# Changing a minibinder's interface with an MPN domain protein

The target was an MPN domain-containing protein from Pseudomonadota.

Target sequence: MAGQDVFSAEVLGAIYRHAAETYPEECCGFVFADARVHRGENIQNQLNERSPEVYRRSAANGYTFAVADTLLLNRSLRGDNPVRVIYHSHPDVGAYFSREDEDKALFMGQPIHPVTYLVVDVRAGEAMGAKLFEWNGEGFVCSREFPGNP

Starting binder: MEDLIDEFSEAIEKILKALRSDPGIDPEEAFEIRQISLSSIKKRGEKAAEGMSPEEKKEVLYRFLVLYRAFLFAIDDIMEELLEAEERRKKR

Folding the sequences together gives this model.
Amino acid sequence: MAGQDVFSAEVLGAIYRHAAETYPEECCGFVFADARVHRGENIQNQLNERSPEVYRRSAANGYTFAVADTLLLNRSLRGDNPVRVIYHSHPDVGAYFSREDEDKALFMGQPIHPVTYLVVDVRAGEAMGAKLFEWNGEGFVCSREFPGNP
Amino acid sequence: MEDLIDEFSEAIEKILKALRSDPGIDPEEAFEIRQISLSSIKKRGEKAAEGMSPEEKKEVLYRFLVLYRAFLFAIDDIMEELLEAEERRKKR
């Protein structure tokens, strides 16, 4: 991860477009080591509708990758072009790494995967910027901030 | 420590065996079982490590994490097979 940077203007632009298009719901996706952006399908609404006692959040404030996206992500981690960044958007609440985000990322207080997390701040259908969260040995911390569209 | 590792591994294998024994399961139902099973295995690991010394926790954490990652890959291999089988049925 260090010394390799997938965050070109093109990559950020693709992510921001996905977030803006999905507003007012959360988008989700990931970026491979070769900087290719993959738009995921957020199935949180379907899960919430089917099992509200288990999946209490809707796509307005939560995300779950569709099965195909989940499999692609996890398969990549054993290959030559692994996912480096998992991204999602926060409509109208700002870019922060929530307790729920941490719970998804950790097993017994340790990162499950060697990936970073990008959270996009989207307001009124416009990406306002993003924050990158990385594991520092004790917790996920904001390591980089990106401006919104010029 | 080996008893706890064996119990953790056995819990994982029991879930994988159950999923493999139902190859006609609806892939959406199997995915929900996947999510619940991953959560359950996480909680089992946390409970097994309660009361351990810091040194014991380090060793147990490492071994559990290796097994958990292997579980993740194995259960997703099963999921992929289920989706492929569903695709074949839908084309008929």

All structures and binding changes here came from a model's predictions for each variant, and none was measured.

## Binder helices 2 and 3

Round 1 tried Phe31Leu + Glu32Met + Leu65Phe. The binder's Phe31 had rested on target Ile43, Val67 and Thr70, Glu32 had hydrogen-bonded to target Ser51, and Leu65 had touched target Phe107. The set was predicted to be harmless, and the starting design remained the incumbent. Leu31 kept only Val67 and Phe65 stayed on Phe107, while Met32 reached target Leu47, Arg50 and Tyr55, so gains and losses may have cancelled.

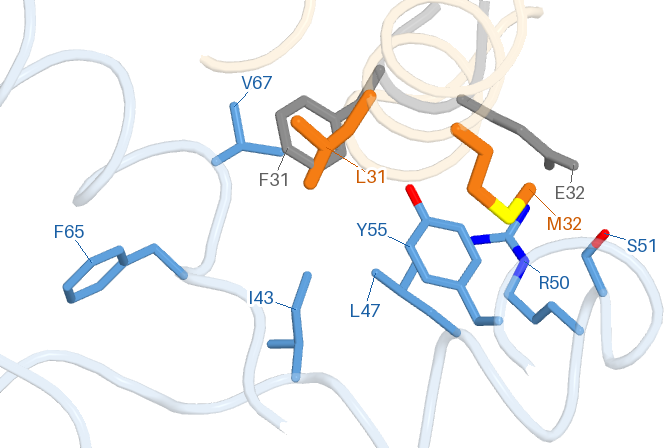
Phe31Leu and Glu32Met near target Ile43, Leu47, Ser51 and Val67, with old side chains gray, new ones orange and target residues blue. The close-ups each come from a single predicted structure, whose polar contacts are dashed; the text goes by what most predictions agree on, which may be fewer bonds.

Round 2 was Phe64Val + Arg69Glu + Leu72Thr. Phe64 had covered target Phe107 and Met108, Arg69 had bonded to the backbone of target Pro111 and Ile112, and Leu72 had met target Asn74. The variant was far less likely to bind, by the model, which could not place it reliably. Valine has less reach, and glutamate cannot donate hydrogen bonds to backbone carbonyls; either could have mattered.

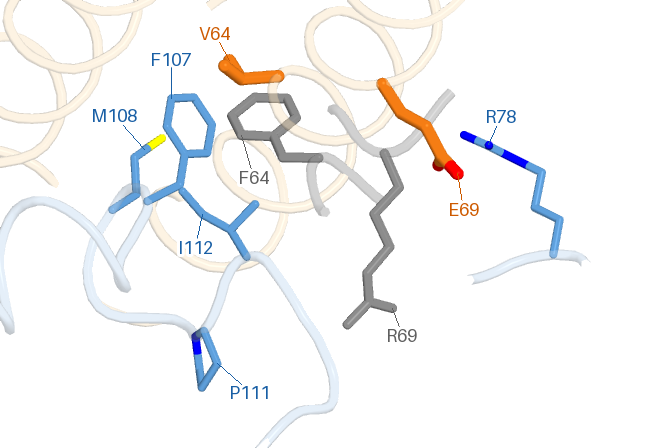
Phe64Val and Arg69Glu beside target Phe107, Met108, Pro111 and Ile112.

Round 3 combined Glu28Leu + Phe73Glu + Asp76Phe. Glu28 had formed a salt bridge with target Arg50, Phe73 had leaned on target Arg78, and Asp76 had touched target Leu71 and bonded to Asn74. This was computed to be strongly unfavorable, with no dependable pose. Two polar links were given up at once, a plausible cause.

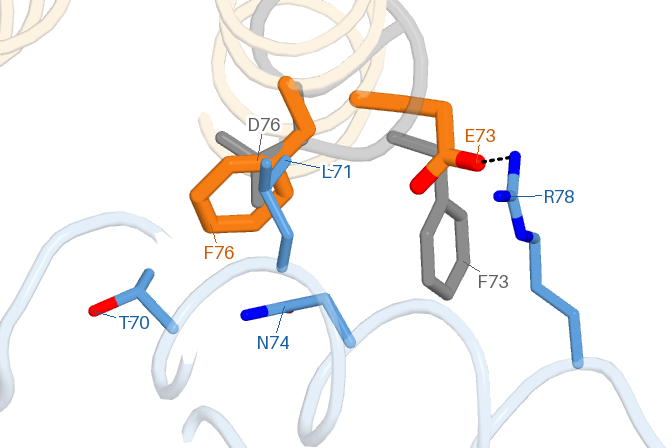
Asp76Phe and Phe73Glu with target Leu71, Asn74 and Arg78.

In round 4, Phe31Tyr + Glu46Tyr altered the ring lying on target Ile43, Val67 and Thr70 and a glutamate that grazed target Met108. The result was expected to be a much weaker binder, and its placement was uncertain. A hydroxyl may sit poorly in that largely nonpolar patch, though the bulk of Tyr46 could equally be responsible.

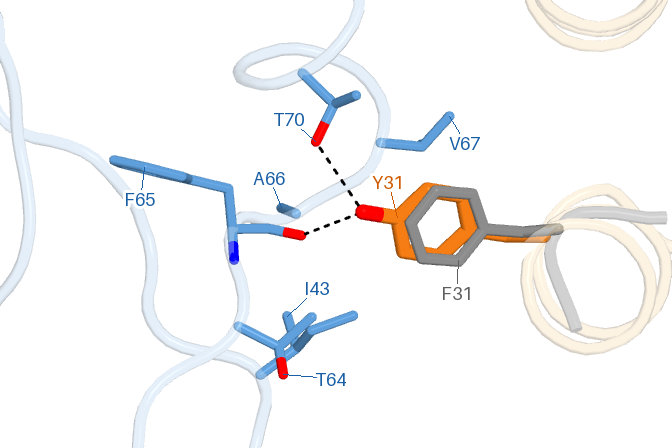
Phe31Tyr among target Ile43, Val67 and Thr70.

## Around target Phe107 and Leu71

Round 5 introduced Lys42Ile + Leu72Asn + Phe73Asp. Lys42 had bonded to the backbone of target Asp103 and Leu106 while lying against Phe107; Leu72 and Phe73 had contacted target Asn74 and Arg78. The changes were predicted to be very harmful, leaving no convincing complex. Isoleucine cannot replace lysine's hydrogen bonds, but the two helix 3 changes were suspects too.

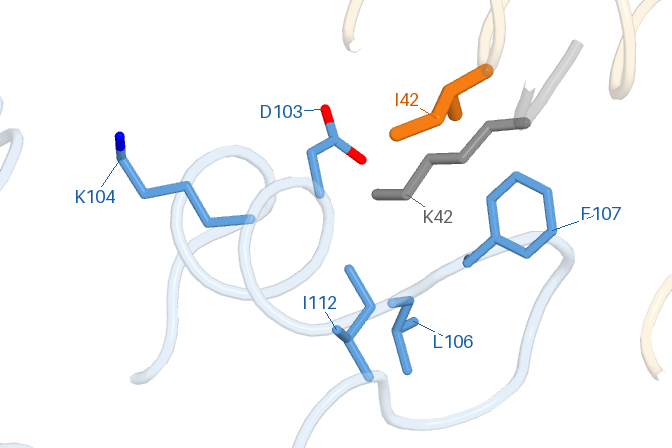
Lys42Ile next to target Asp103, Leu106 and Phe107.

Round 6 paired Ile41Thr + Leu83Pro. Ile41 had only brushed target Phe107, and Leu83 had rested on target Val67. By the model, binding became far less likely, and no pose was trustworthy. Proline lacks the backbone NH that a helix uses, so it may have distorted helix 3.

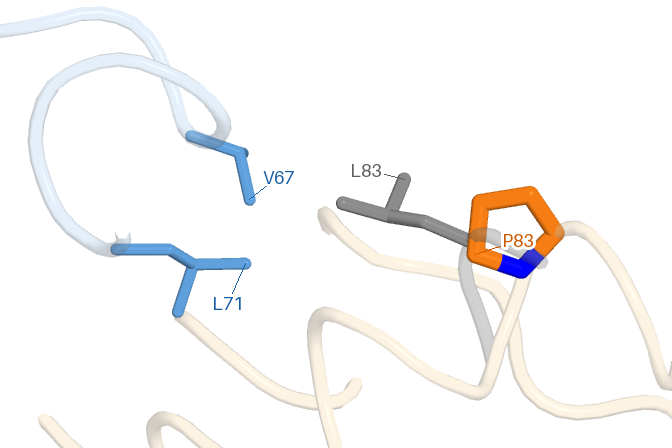
Leu83Pro, overlaid on the earlier design's pose, near target Val67 and Leu71.

Round 7, Lys42Val + Asp76Asn, replaced the residues that bonded to the target's Asp103 and Leu106 backbone and to its Asn74. It was computed to be highly unfavorable, again without a reliable pose. Since asparagine keeps aspartate's shape, either the lost charge at 76 or the lost lysine probably mattered.

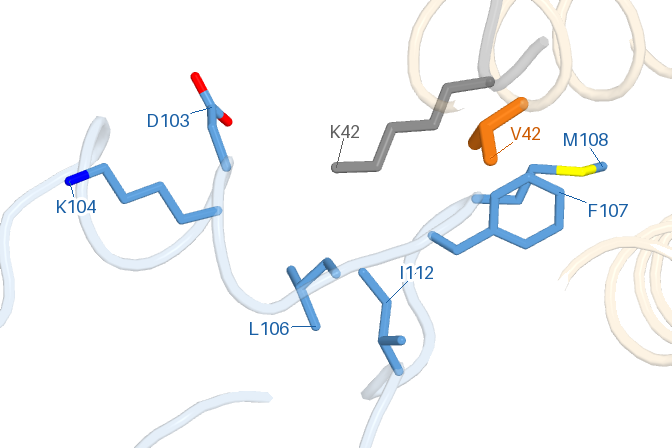
Lys42Val, overlaid on the earlier design's pose, near target Asp103, Leu106 and Phe107.

Round 8 tested Glu32Ala + Leu65Val + Arg69Leu, at positions that had contacted target Ser51, Phe107 and the Pro111–Ile112 backbone, respectively. A weaker binder was expected. Val65 still met Phe107, but Ala32 only skimmed target Leu47 and Arg50, and Leu69 held no lasting contact. Hydrogen bonds had gone with little to replace them, which probably explained the decline.

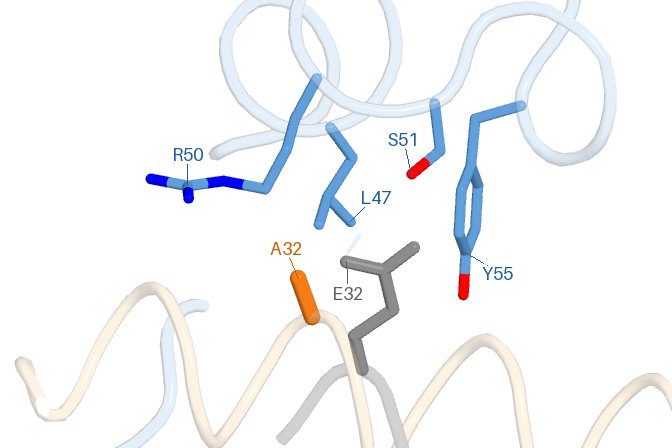
Glu32Ala facing target Leu47, Arg50, Ser51 and Tyr55.

Round 9 made Phe64Leu + Leu72Ile, where Phe64 had lain on target Phe107 and Met108 and Leu72 on target Asn74. The pair was computed to be strongly favorable and became the incumbent. Leu64 kept both partners, the binder's Leu61 additionally reached Phe107, and Ile72 lightly touched target Asn74, Ile112 and His113. The smaller leucine may have let the helix settle against the loop, although neither change was tested alone.

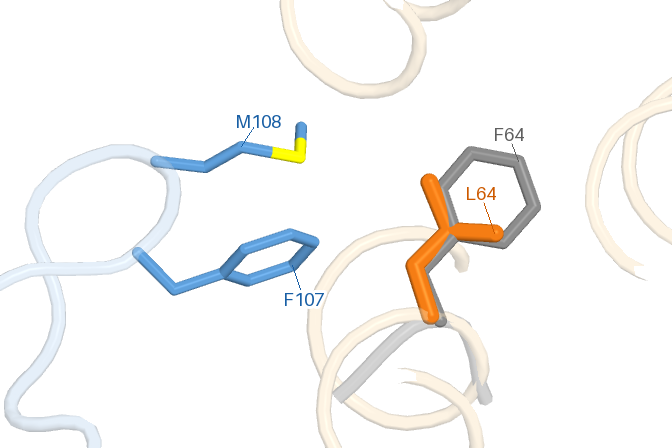
Phe64Leu against target Phe107 and Met108.

## Target Arg50 and the loop near His113

Round 10 applied Glu28Leu + Leu38Met. In the new incumbent, Glu28 only grazed target Arg50, and Leu38 had no regular partner on the target. This was predicted to be very harmful. Leu28 lay against Arg50 and Met38 remained unengaged, while the binder's Leu61 lost target Phe107 and its Glu80 lost target Leu71. Other contacts appeared, so the size of the drop was hard to explain.

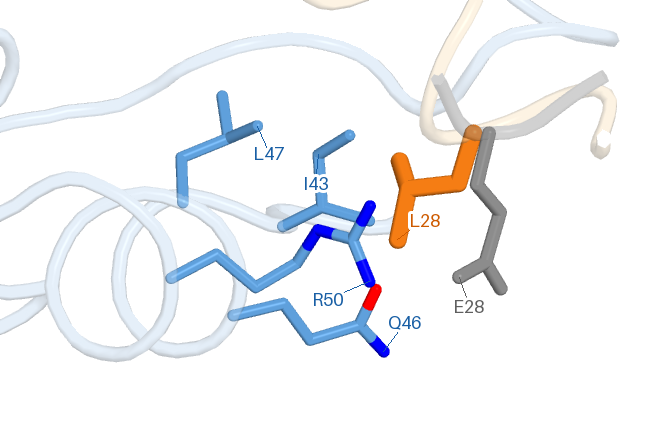
Glu28Leu near target Ile43, Leu47 and Arg50.

Round 11 took Glu28Leu + Ile72Glu, replacing light contacts with target Arg50 and with target Asn74, Ile112 and His113. The combination was predicted to be harmless, and the incumbent stood. Leu28 again met Arg50, and Glu72 hydrogen-bonded to Asn74. That bond may have offset losses elsewhere, including the contact between binder Leu64 and target Met108.

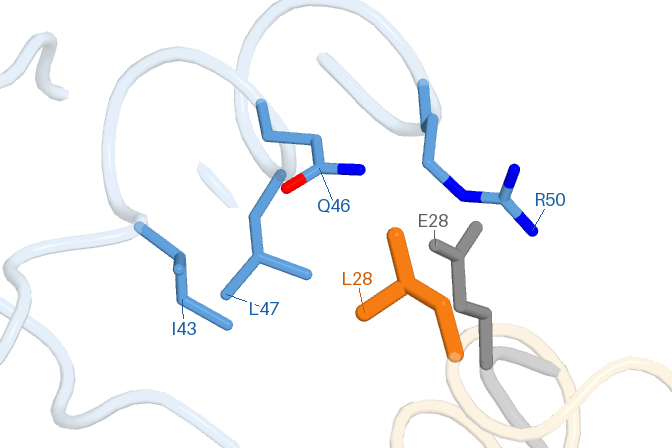
Glu28Leu beside target Gln46, Leu47 and Arg50.

Round 12 was Leu61Ile + Arg69Trp. Leu61 had touched target Phe107, Met108 and Gln110, and Arg69 had bonded to the target's Pro111 and Ile112 backbone. The variant was about as likely to bind, by the model, and was not kept. Ile61 lost Phe107, but Trp69 spread over target Asn74, Leu77, Ile112 and His113 and kept the Ile112 backbone bond. Like arginine, tryptophan can donate a hydrogen bond, which leucine and glutamate cannot.

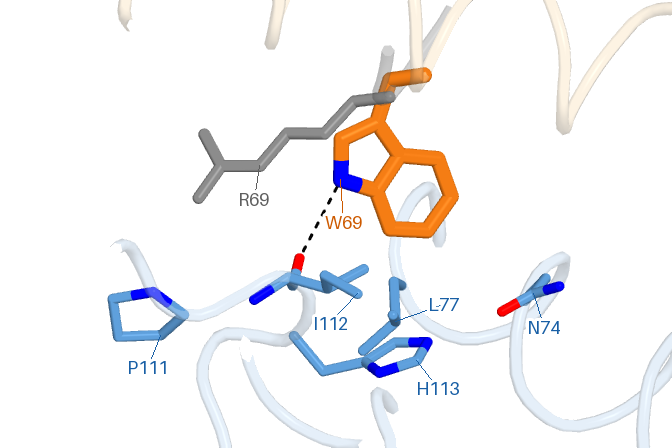
Arg69Trp among target Asn74, Leu77, Ile112 and His113.

Round 13 brought Phe8Trp + Glu28Asp + Glu29Met. Phe8 had contacted target Phe107, and both glutamates had just reached target Arg50. The outcome was computed to be unfavorable. Trp8 stayed on Phe107, but binder Leu61 lost it, and neither Asp28 nor Met29 held the target. Crowding by the larger ring or less charge near Arg50 could have been the cause.

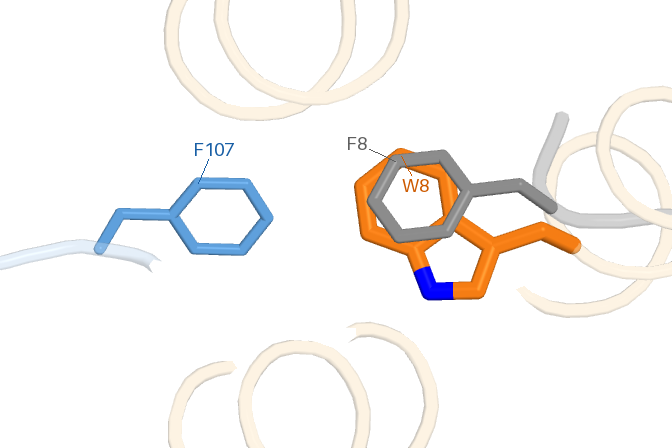
Phe8Trp next to target Phe107.

In round 14 the changes were Arg34Leu + Asp76Val. Arg34 had brushed target Thr70 and Asn74; Asp76 had touched target Leu71 and bonded to Asn74. This variant was expected to be a far weaker binder. Leu34 had no lasting contact, and Val76 touched both of aspartate's partners without the hydrogen bond. Together with rounds 3 and 7, this suggested a preference for aspartate here.

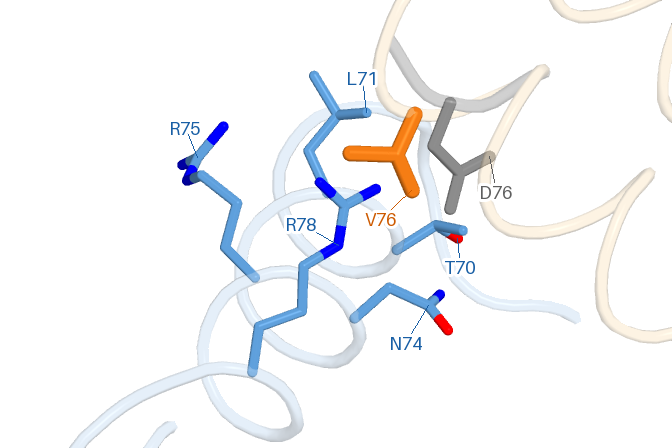
Asp76Val with target Leu71, Asn74, Arg75 and Arg78.

## Target Tyr55, Asn74 and Met108

Round 15 joined Glu32Met + Leu61Ala + Ile72Glu. Glu32 had been salt-bridged to target Arg50, Leu61 had touched target Phe107, Met108 and Gln110, and Ile72 had skimmed target Asn74, Ile112 and His113. The set was predicted to be helpful and became the incumbent. Met32 lay across target Leu47, Ser51 and Tyr55, Ala61 kept Met108, and Glu72 bonded to both Asn74 and His113. Flexible methionine seemed suited to the first patch and a carboxylate to the polar pair. Both had appeared in neutral rounds, however, so no single change earned the credit.

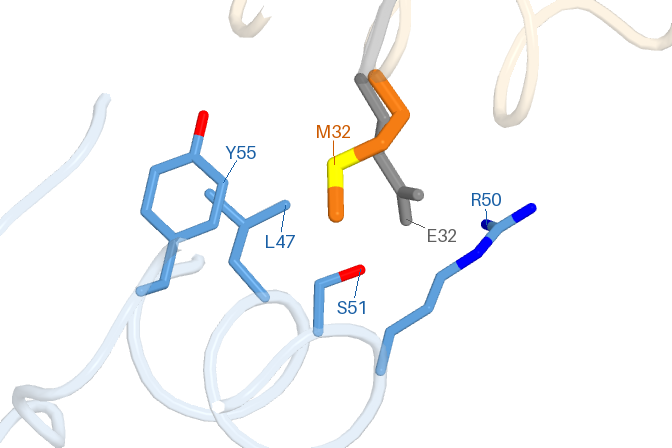
Glu32Met by target Leu47, Arg50, Ser51 and Tyr55.

Round 16 tried Phe8Leu + Ala61Lys + Glu72Leu. Phe8 had touched target Phe107, Ala61 had touched target Met108, and Glu72 had bonded to target Asn74 and His113. Binding was much less likely, by the model. Lys61 kept Met108, but Leu8 fell out of contact and Leu72 only grazed its neighbors. Losing an aromatic contact along with the hydrogen bonds was a likely reason.

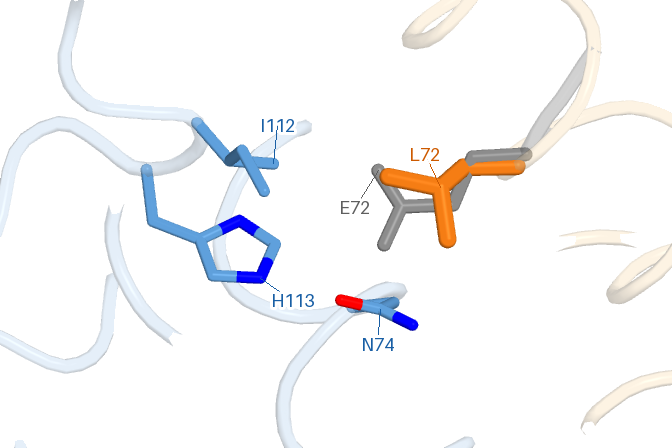
Glu72Leu near target Asn74, Ile112 and His113.

Round 17 combined Glu28Leu + Ser39Ala. Glu28 was by now salt-bridged to target Arg50 again, while Ser39 had no steady partner. The pair was computed to be unfavorable. Leu28 touched Arg50 without pairing with its charge, and Ala39 stayed unengaged. Binder Phe8 also lost target Phe107, and binder Glu72 lost target His113; these losses may have added to that of the salt bridge.

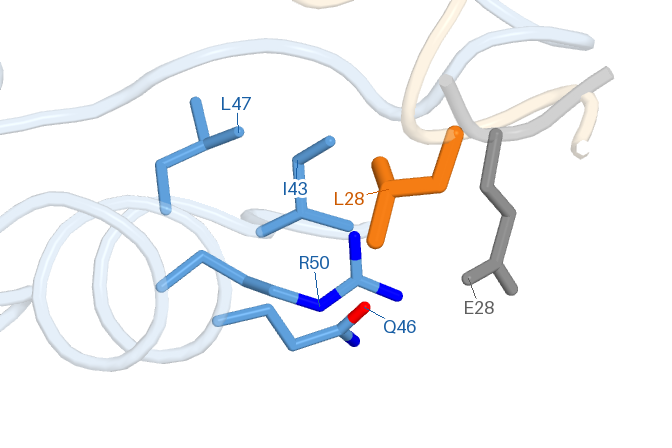
Glu28Leu with target Ile43, Gln46, Leu47 and Arg50.

Round 18 made Ala61Met + Leu64Ile + Leu83Met. Ala61 had met target Met108, Leu64 had covered target Phe107 and Met108, and Leu83 had brushed target Val67 and Leu71. The changes were predicted to be severely harmful. Met61 added target Gln110 and Met83 rested on Val67, but Ile64 lost Met108, and the binder's Phe8 and Glu72 lost the same contacts as in round 17. Branching close to the backbone, shared with round 2's valine, may fit position 64 poorly.

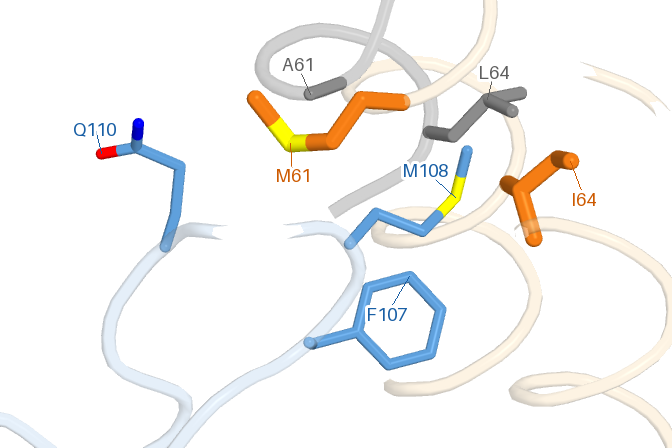
Ala61Met and Leu64Ile beside target Phe107, Met108 and Gln110.

## What this target wants

The best design came from round 15. It carried Glu32Met + Leu61Ala + Phe64Leu + Leu72Glu relative to the start and was expected to be a much stronger binder, with a confidently modelled interface.

Final binder: MEDLIDEFSEAIEKILKALRSDPGIDPEEAFMIRQISLSSIKKRGEKAAEGMSPEEKKEVAYRLLVLYRAFEFAIDDIMEELLEAEERRKKR

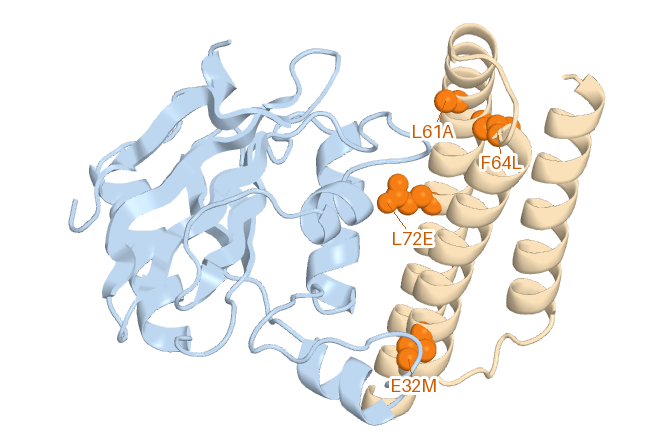
The final complex, with the target pale blue, the binder pale orange and side chains differing from the start as orange spheres.

The predictions favored a nonpolar cluster around target Phe107 and Met108, built from binder Phe8, Leu64, Leu65 and Tyr68, with alanine sufficient at 61. They also favored binder Phe31 on target Ile43, Val67 and Thr70, and binder Met32 on target Leu47 and Tyr55.

Polar sites appeared to want matching partners: binder Lys42 for the target's Asp103 and Leu106 backbone, a large donor at 69 (arginine, with tryptophan tolerated) for its Ile112 backbone, Glu72 and Asp76 for its Asn74, and Glu28 for its Arg50.

Changes always came in groups, so the cautions are tentative. The predictions argued against replacing binder Lys42 or Asp76, against valine or isoleucine at 64, against acids in place of Phe73, and against proline in helix 3.